# Fitting a nanobody to Amoebiasin-1

How can one binder grip both the edge of a strand, where backbone groups need hydrogen-bond partners, and nearby loops, where proline and tryptophan rings offer nonpolar surface? That is the problem posed by this site on putative Amoebiasin-1 from Entamoeba invadens. All structures and binding outcomes here come from calculation, not experiment.

Target sequence, possibly a single domain: MSLTEKNNGQTIQMTFGQKQKITLNGNPTTGYSWMVIESTGVTADIDYVQDPCEPGMCGVPGTYTITLTATQRGEGQIVLAYKRAWETKAPASKFSLKLSIL

Starting nanobody: QVQLVESGGGLVQAGGSLRLSCAASGFGGSILLSHWYRQAPGKEREWVAAIQFASGKPHYADSVKGRFTISRDNAKNTVYLQMNSLKPEDTAVYYCNVLVWEEDGRLRMYWGQGTQVTVSS

Co-folded model of the target and the binder:
Amino acid sequence: MSLTEKNNGQTIQMTFGQKQKITLNGNPTTGYSWMVIESTGVTADIDYVQDPCEPGMCGVPGTYTITLTATQRGEGQIVLAYKRAWETKAPASKFSLKLSIL
Amino acid sequence: QVQLVESGGGLVQAGGSLRLSCAASGFGGSILLSHWYRQAPGKEREWVAAIQFASGKPHYADSVKGRFTISRDNAKNTVYLQMNSLKPEDTAVYYCNVLVWEEDGRLRMYWGQGTQVTVSS
């Protein structure tokens, strides 16, 4: 079950060693990416794919997949920011979860 | 099968230099953008540098400006990181990341497995 932007700010339960997928839109050709700002109790693997588009469908965003792996029992969190790595201004978007890791 | 191979890491004295390479193979297409990241034990992965493959335009984290130089070779699908004036704080596993426009029209991100850099005082 993949979480999406609709789950932003929620608390979710994980078990130790569980993987949880998060699916967020983005376009890395302009240098923007989802980046980990904070992680506690989890590690995050970030991947991106945009499948080939049909004529008239080009321009829709592709998908970042962030896979969390629970590594410590207890209260955790993940905070992601959508930004260019080299810019210091406020990120274009944020996503966060609070985690209860059993 | 796409493969990213980082190399050039190792042990060096503070003030020394290393040159990292990241060679991409096993795809049909072109690299648009590449990054170097690093991660020390128990710390968050930190962005280090980026290069746009077409223009060669580089970007650097403040912590490495003036000491590190990113470059690329379009013909070899390889990105480099020249690291000079190394400090113990640069000790980390260094990961390369590439964004590839594949021949089938897919746009996809790939990560290397990392190369260890250790800077002794």

Residues are numbered sequentially along each chain, not by an antibody scheme. In the starting model, the binder's CDR3 loop pairs through Leu107 and Met109 with the backbone of target Gln50 and Tyr48, while its Leu99 rests on target Pro28 and Thr29. Binder Trp47, Ala50 and His59 gather around target Trp86. Each candidate mutates the binder and is compared with the parent sequence, the best design so far.

## 1. What does G105N/L107P do in CDR3?

It comes out behind in the prediction. Leu107 packs against target Pro28, Thr29 and Tyr48 and pairs with the Gln50 backbone, while Gly105 grazes target Pro52. Proline lacks the amide hydrogen such pairing can require, but the candidate has no reliable pose, so neither mutation can be singled out.

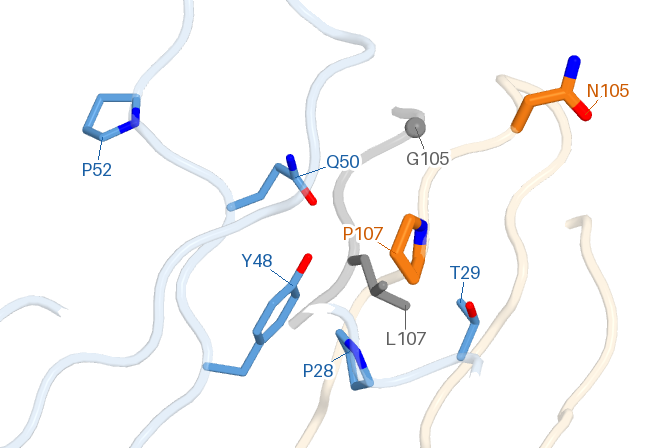
G105N/L107P near target Pro28, Thr29, Tyr48, Gln50 and Pro52, with old side chains gray, new ones orange and the target blue. Throughout, dashed lines are the polar contacts of just the one model drawn; the text follows the consensus of the predictions, so the two can differ.

## 2. How does L107K fare?

By the model, it is more likely to bind, and it becomes the parent sequence. Lysine keeps the backbone bond to target Gln50 and the contact with Thr29, but leaves Pro28 and Tyr48. Binder Leu99 now reaches that tyrosine, which may compensate, although framework Glu44 stops packing against target Glu38.

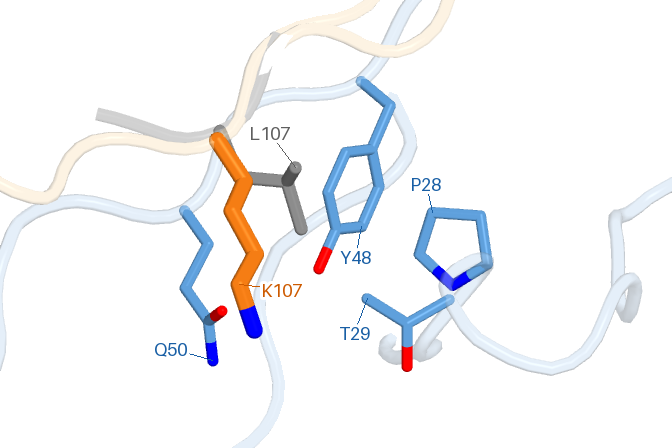
L107K beside target Pro28, Thr29, Tyr48 and Gln50.

## 3. What follows from K107Q?

The prediction puts it far behind. Glutamine retains the backbone pairing and adds packing and hydrogen bonding to target Gln50, but gives up Thr29. An extra hydrogen bond is apparently no guarantee of a gain, perhaps because polar groups must shed water to form it.

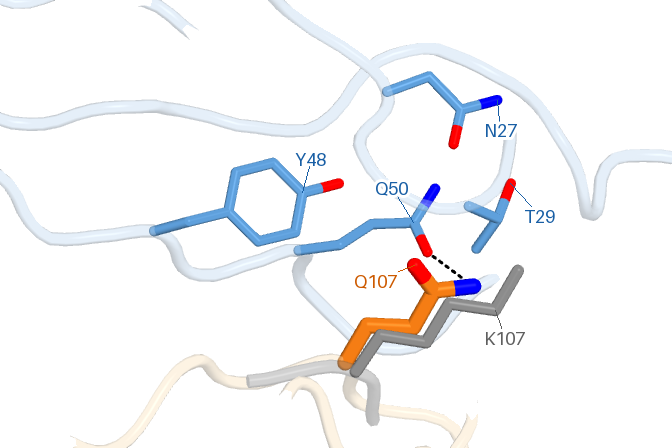
K107Q with target Asn27, Thr29, Tyr48 and Gln50.

## 4. What about R106V/K107T?

This CDR3 pair is much less likely to bind, by the model. Arg106 lies against target Val49 and Pro52, whereas the shorter valine reaches only Pro52. Thr107 keeps the backbone bond but exchanges target Thr29 for Tyr48. Either mutation, or both, could be responsible.

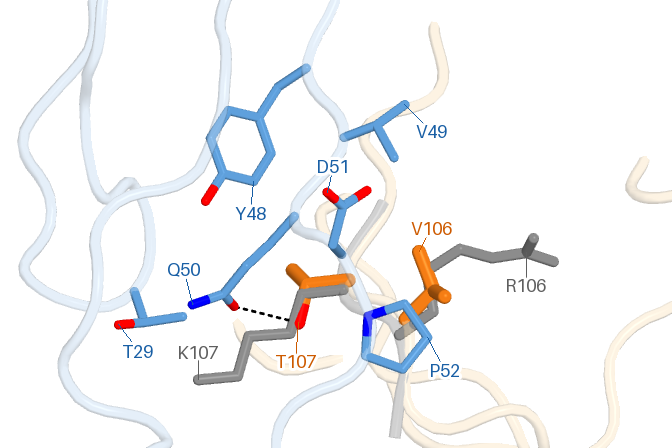
R106V/K107T among target Thr29, Tyr48, Val49, Gln50, Asp51 and Pro52.

## 5. Where does Q52F/R106V land?

It comes out ahead in the prediction and is carried forward. In CDR2, Gln52 has no stable partner, while phenylalanine packs against target Thr30 and Trp86. Val106 again loses target Val49 and keeps Pro52. Burying an aromatic ring beside tryptophan is the plausible source of the gain, though it is not tested alone.

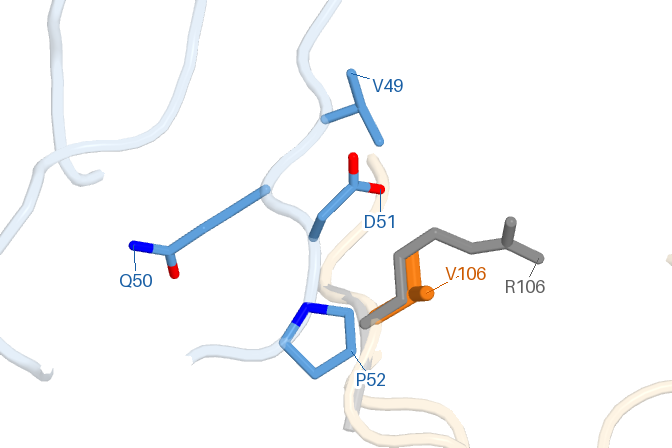
R106V with target Val49, Gln50, Asp51 and Pro52.

## 6. What does K107T do alone?

The model makes it less likely to bind. Threonine again trades target Thr29 for Tyr48, and it adds a hydrogen bond to Gln50 alongside the backbone pairing. In this parent sequence, those contacts seem not to replace what lysine provides.

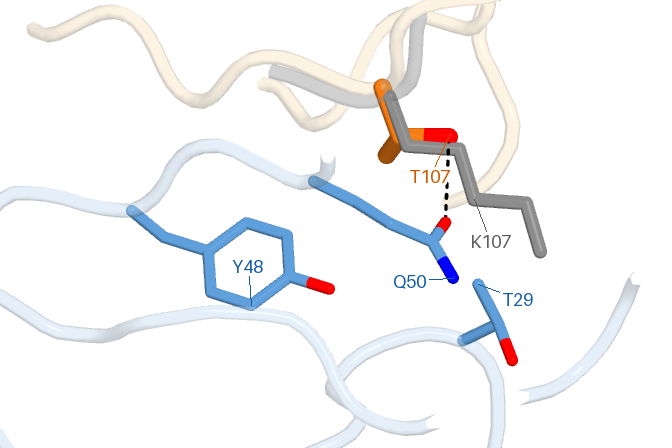
K107T beside target Thr29, Tyr48 and Gln50.

## 7. How does L33I/K57E/D104S/K107T compare?

It moves ahead in the prediction, and all four mutations enter the parent sequence. Ile33 in CDR1 brushes target Trp86 as well as Pro28 and Gly31. Position 57 in CDR2 still has no stable contact, position 104 still only skims target Pro52, and Thr107 keeps just the backbone bond.

Meanwhile, binder Leu32 gains target Thr29, and binder Phe52 gains Gly31. Since K107T alone was unfavorable, the other mutations probably supply the benefit, perhaps by settling the loops.

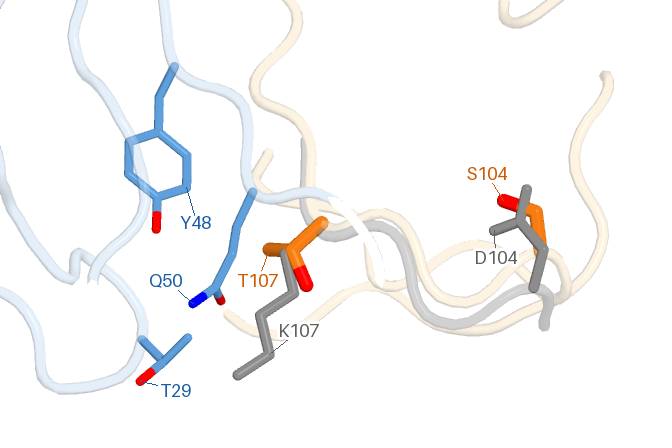
D104S/K107T, with target Thr29, Tyr48 and Gln50.

## 8. What happens with L99F/S104R/G105Y/T107P?

This CDR3 candidate falls far behind in the prediction. Phe99 loses target Thr29, and Arg104 and Tyr105 find no stable partners. Pro107 packs on target Pro28 and Tyr48 but forfeits the backbone bond to Gln50, and binder Met109 loses its bond to Tyr48. Broken strand pairing is a likely contributor.

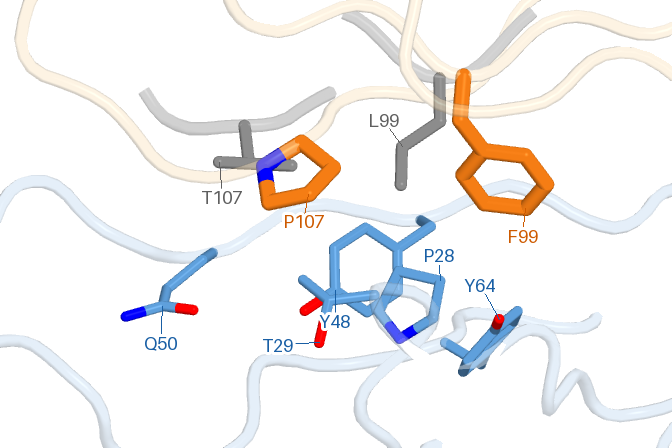
L99F/T107P near target Pro28, Thr29, Tyr48, Gln50 and Tyr64.

## 9. What is the effect of A50V/F52I/L99V/T107A?

Binding becomes much less likely, by the model. In CDR2, Val50 still meets target Trp86, but Ile52 loses the ring's contacts with Thr30, Gly31 and Trp86. In CDR3, Val99 falls short of target Tyr48, Ala107 bonds differently to Gln50, and Met109 loses its backbone pairing. Both patches suffer, so the cause cannot be isolated.

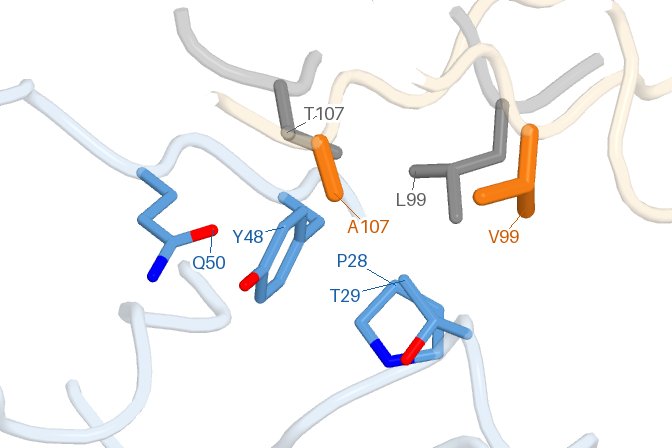
L99V/T107A with target Pro28, Thr29, Tyr48 and Gln50.

## 10. What does S34A do in CDR1?

The prediction is essentially level, and the parent sequence stays. Neither serine nor alanine holds a target contact, so the hydroxyl appears dispensable. Binder Leu32 slips off target Thr29 without evident cost.

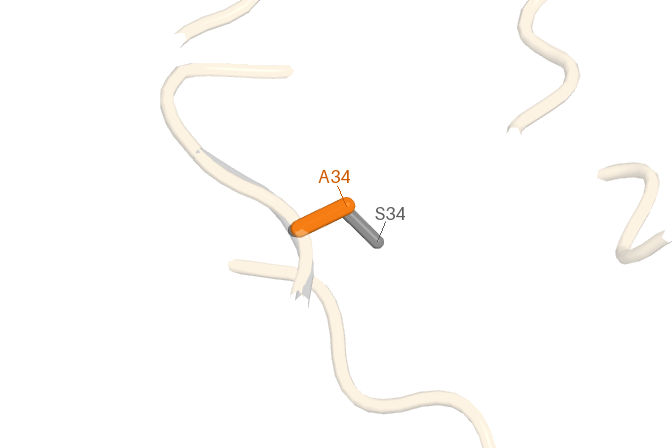
S34A, with no target residue near enough to draw.

## 11. How does L99I/S104N/G105Q/R108V fare?

It trails far behind in the prediction. Ile99 keeps target Pro28 but loses Thr29 and Tyr48, and Val108 only grazes the Val49 that arginine packed against. Asn104 and Gln105 make little or no contact. Binder Thr107 picks up target Thr29 and Tyr48, apparently without making up for the losses.

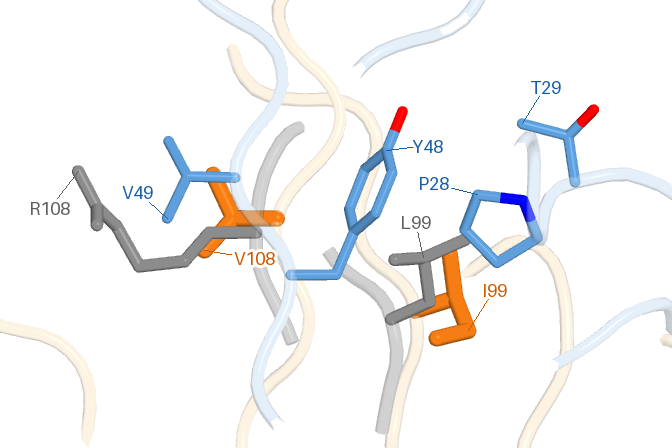
L99I/R108V beside target Pro28, Thr29, Tyr48 and Val49.

## 12. What comes of L32S/L99S?

By the model, this candidate is far less likely to bind. Ser32 in CDR1 still touches target Thr29, but Ser99 in CDR3 loses Tyr48, and binder Thr107 loses its backbone bond to Gln50. Replacing leucines with small polar residues probably removes nonpolar support for the loop.

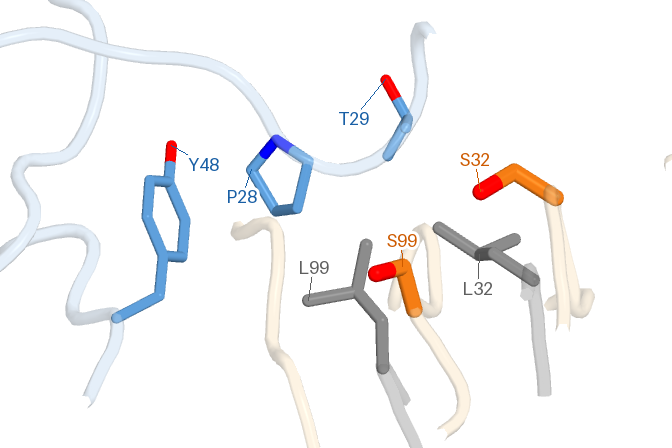
L32S/L99S with target Pro28, Thr29 and Tyr48.

## 13. What does T107L change?

Restoring the original leucine leaves the candidate behind in the prediction. It keeps the backbone pairing and adds packing on target Pro28, Tyr48 and Gln50. However, binder Leu99 loses target Thr29, Val106 loses Pro52, and Met109 loses Tyr64. The leucine may gain its contacts at its neighbors' expense.

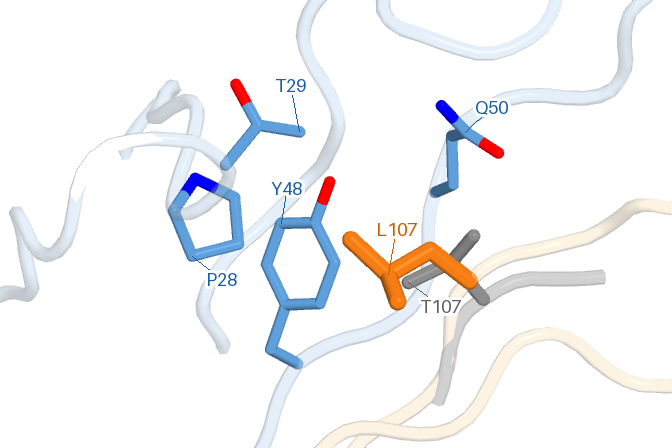
T107L among target Pro28, Thr29, Tyr48 and Gln50.

## 14. What happens with R108P?

The model rates it much less likely to bind. Arginine's packing on target Val49 gives way to a faint contact with Gln50, and the pose shifts, separating binder Leu99 from target Tyr48 and Phe52 from Gly31. Proline's constrained backbone probably suits this paired stretch of CDR3 poorly.

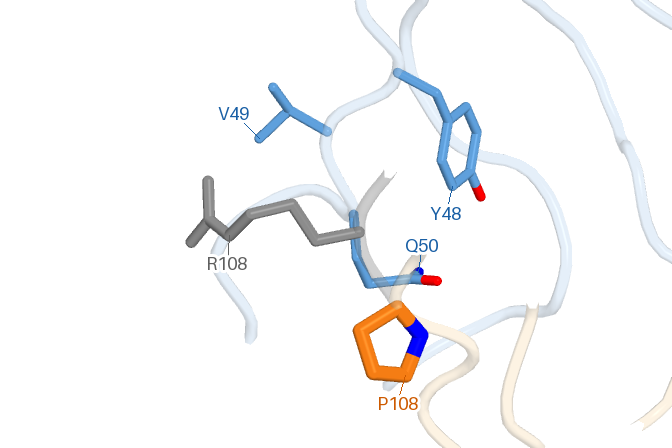
R108P beside target Tyr48, Val49 and Gln50.

## 15. How does G105D compare?

It comes out about even in the prediction and is not kept. Glycine skims target Gln50, Asp51 and Pro52, while aspartate packs on Pro52. This peripheral CDR3 position seems able to accept a small charged side chain without benefiting from it.

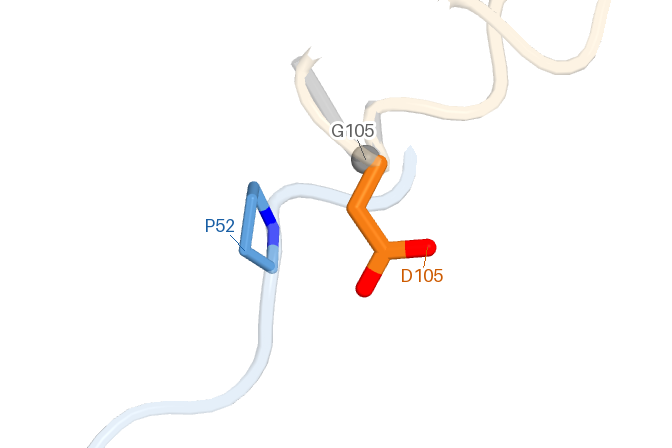
G105D next to target Pro52.

## 16. What does L99F do alone?

It lands far behind in the prediction. The ring keeps target Pro28 and Tyr48, loses Thr29, and reaches Tyr64, which binder Met109 no longer touches. Along with the smaller and differently branched replacements tried in combinations, this suggests that leucine's shape matters beyond its hydrophobicity.

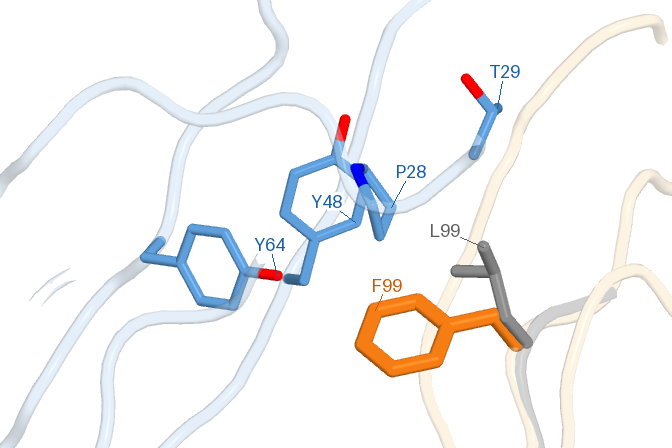
L99F with target Pro28, Thr29, Tyr48 and Tyr64.

## 17. Where does L32W/L99F/T107S/R108H land?

It is far less likely to bind, by the model. Trp32 adds target Pro28, but Phe99 again loses Thr29 and His108 leaves Val49. Ser107 hydrogen-bonds to target Gln50 without the backbone pairing, and binder Met109 also comes unpaired. L99F is costly by itself, so the others' shares remain uncertain.

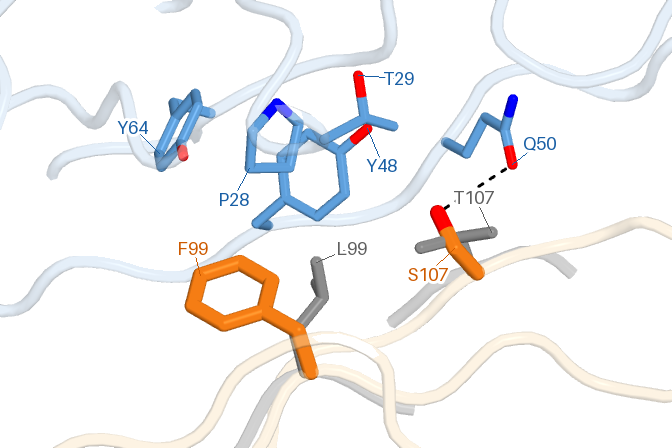
L99F/T107S near target Pro28, Thr29, Tyr48, Gln50 and Tyr64.

## What this target wants from a binder

The best design is candidate 7, which carries L33I/Q52F/K57E/D104S/R106V/L107T. It comes out far ahead of the start in the prediction, with a confidently modelled interface.

Final sequence: QVQLVESGGGLVQAGGSLRLSCAASGFGGSILISHWYRQAPGKEREWVAAIFFASGEPHYADSVKGRFTISRDNAKNTVYLQMNSLKPEDTAVYYCNVLVWEESGVTRMYWGQGTQVTVSS

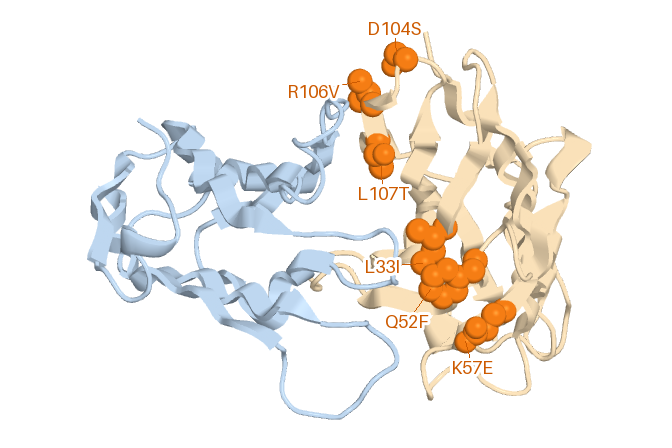
The final complex, with the target pale blue, the binder pale orange and side chains that differ from the start as orange spheres.

The predictions favor a CDR3 that pairs with the target's strand, binder Thr107 with Gln50 and Met109 with Tyr48, while Arg108 covers Val49. The preferred side chain at 107 depends on context: lysine and threonine each outdo leucine in their own backgrounds. Binder position 99 favors leucine, spanning target Pro28, Thr29 and Tyr48.

Around target Trp86, the predictions favor an aromatic Phe52 alongside binder Trp47, Ala50 and His59. Framework Glu44 and Trp111 hydrogen-bond to target Ser39 and Ile46, though neither is tested by mutation. Binder positions 34 and 105 tolerate the small substitutions tried alone.

The models argue against proline at 107 or 108, against reshaping Leu99, and against adding contacts that displace existing ones.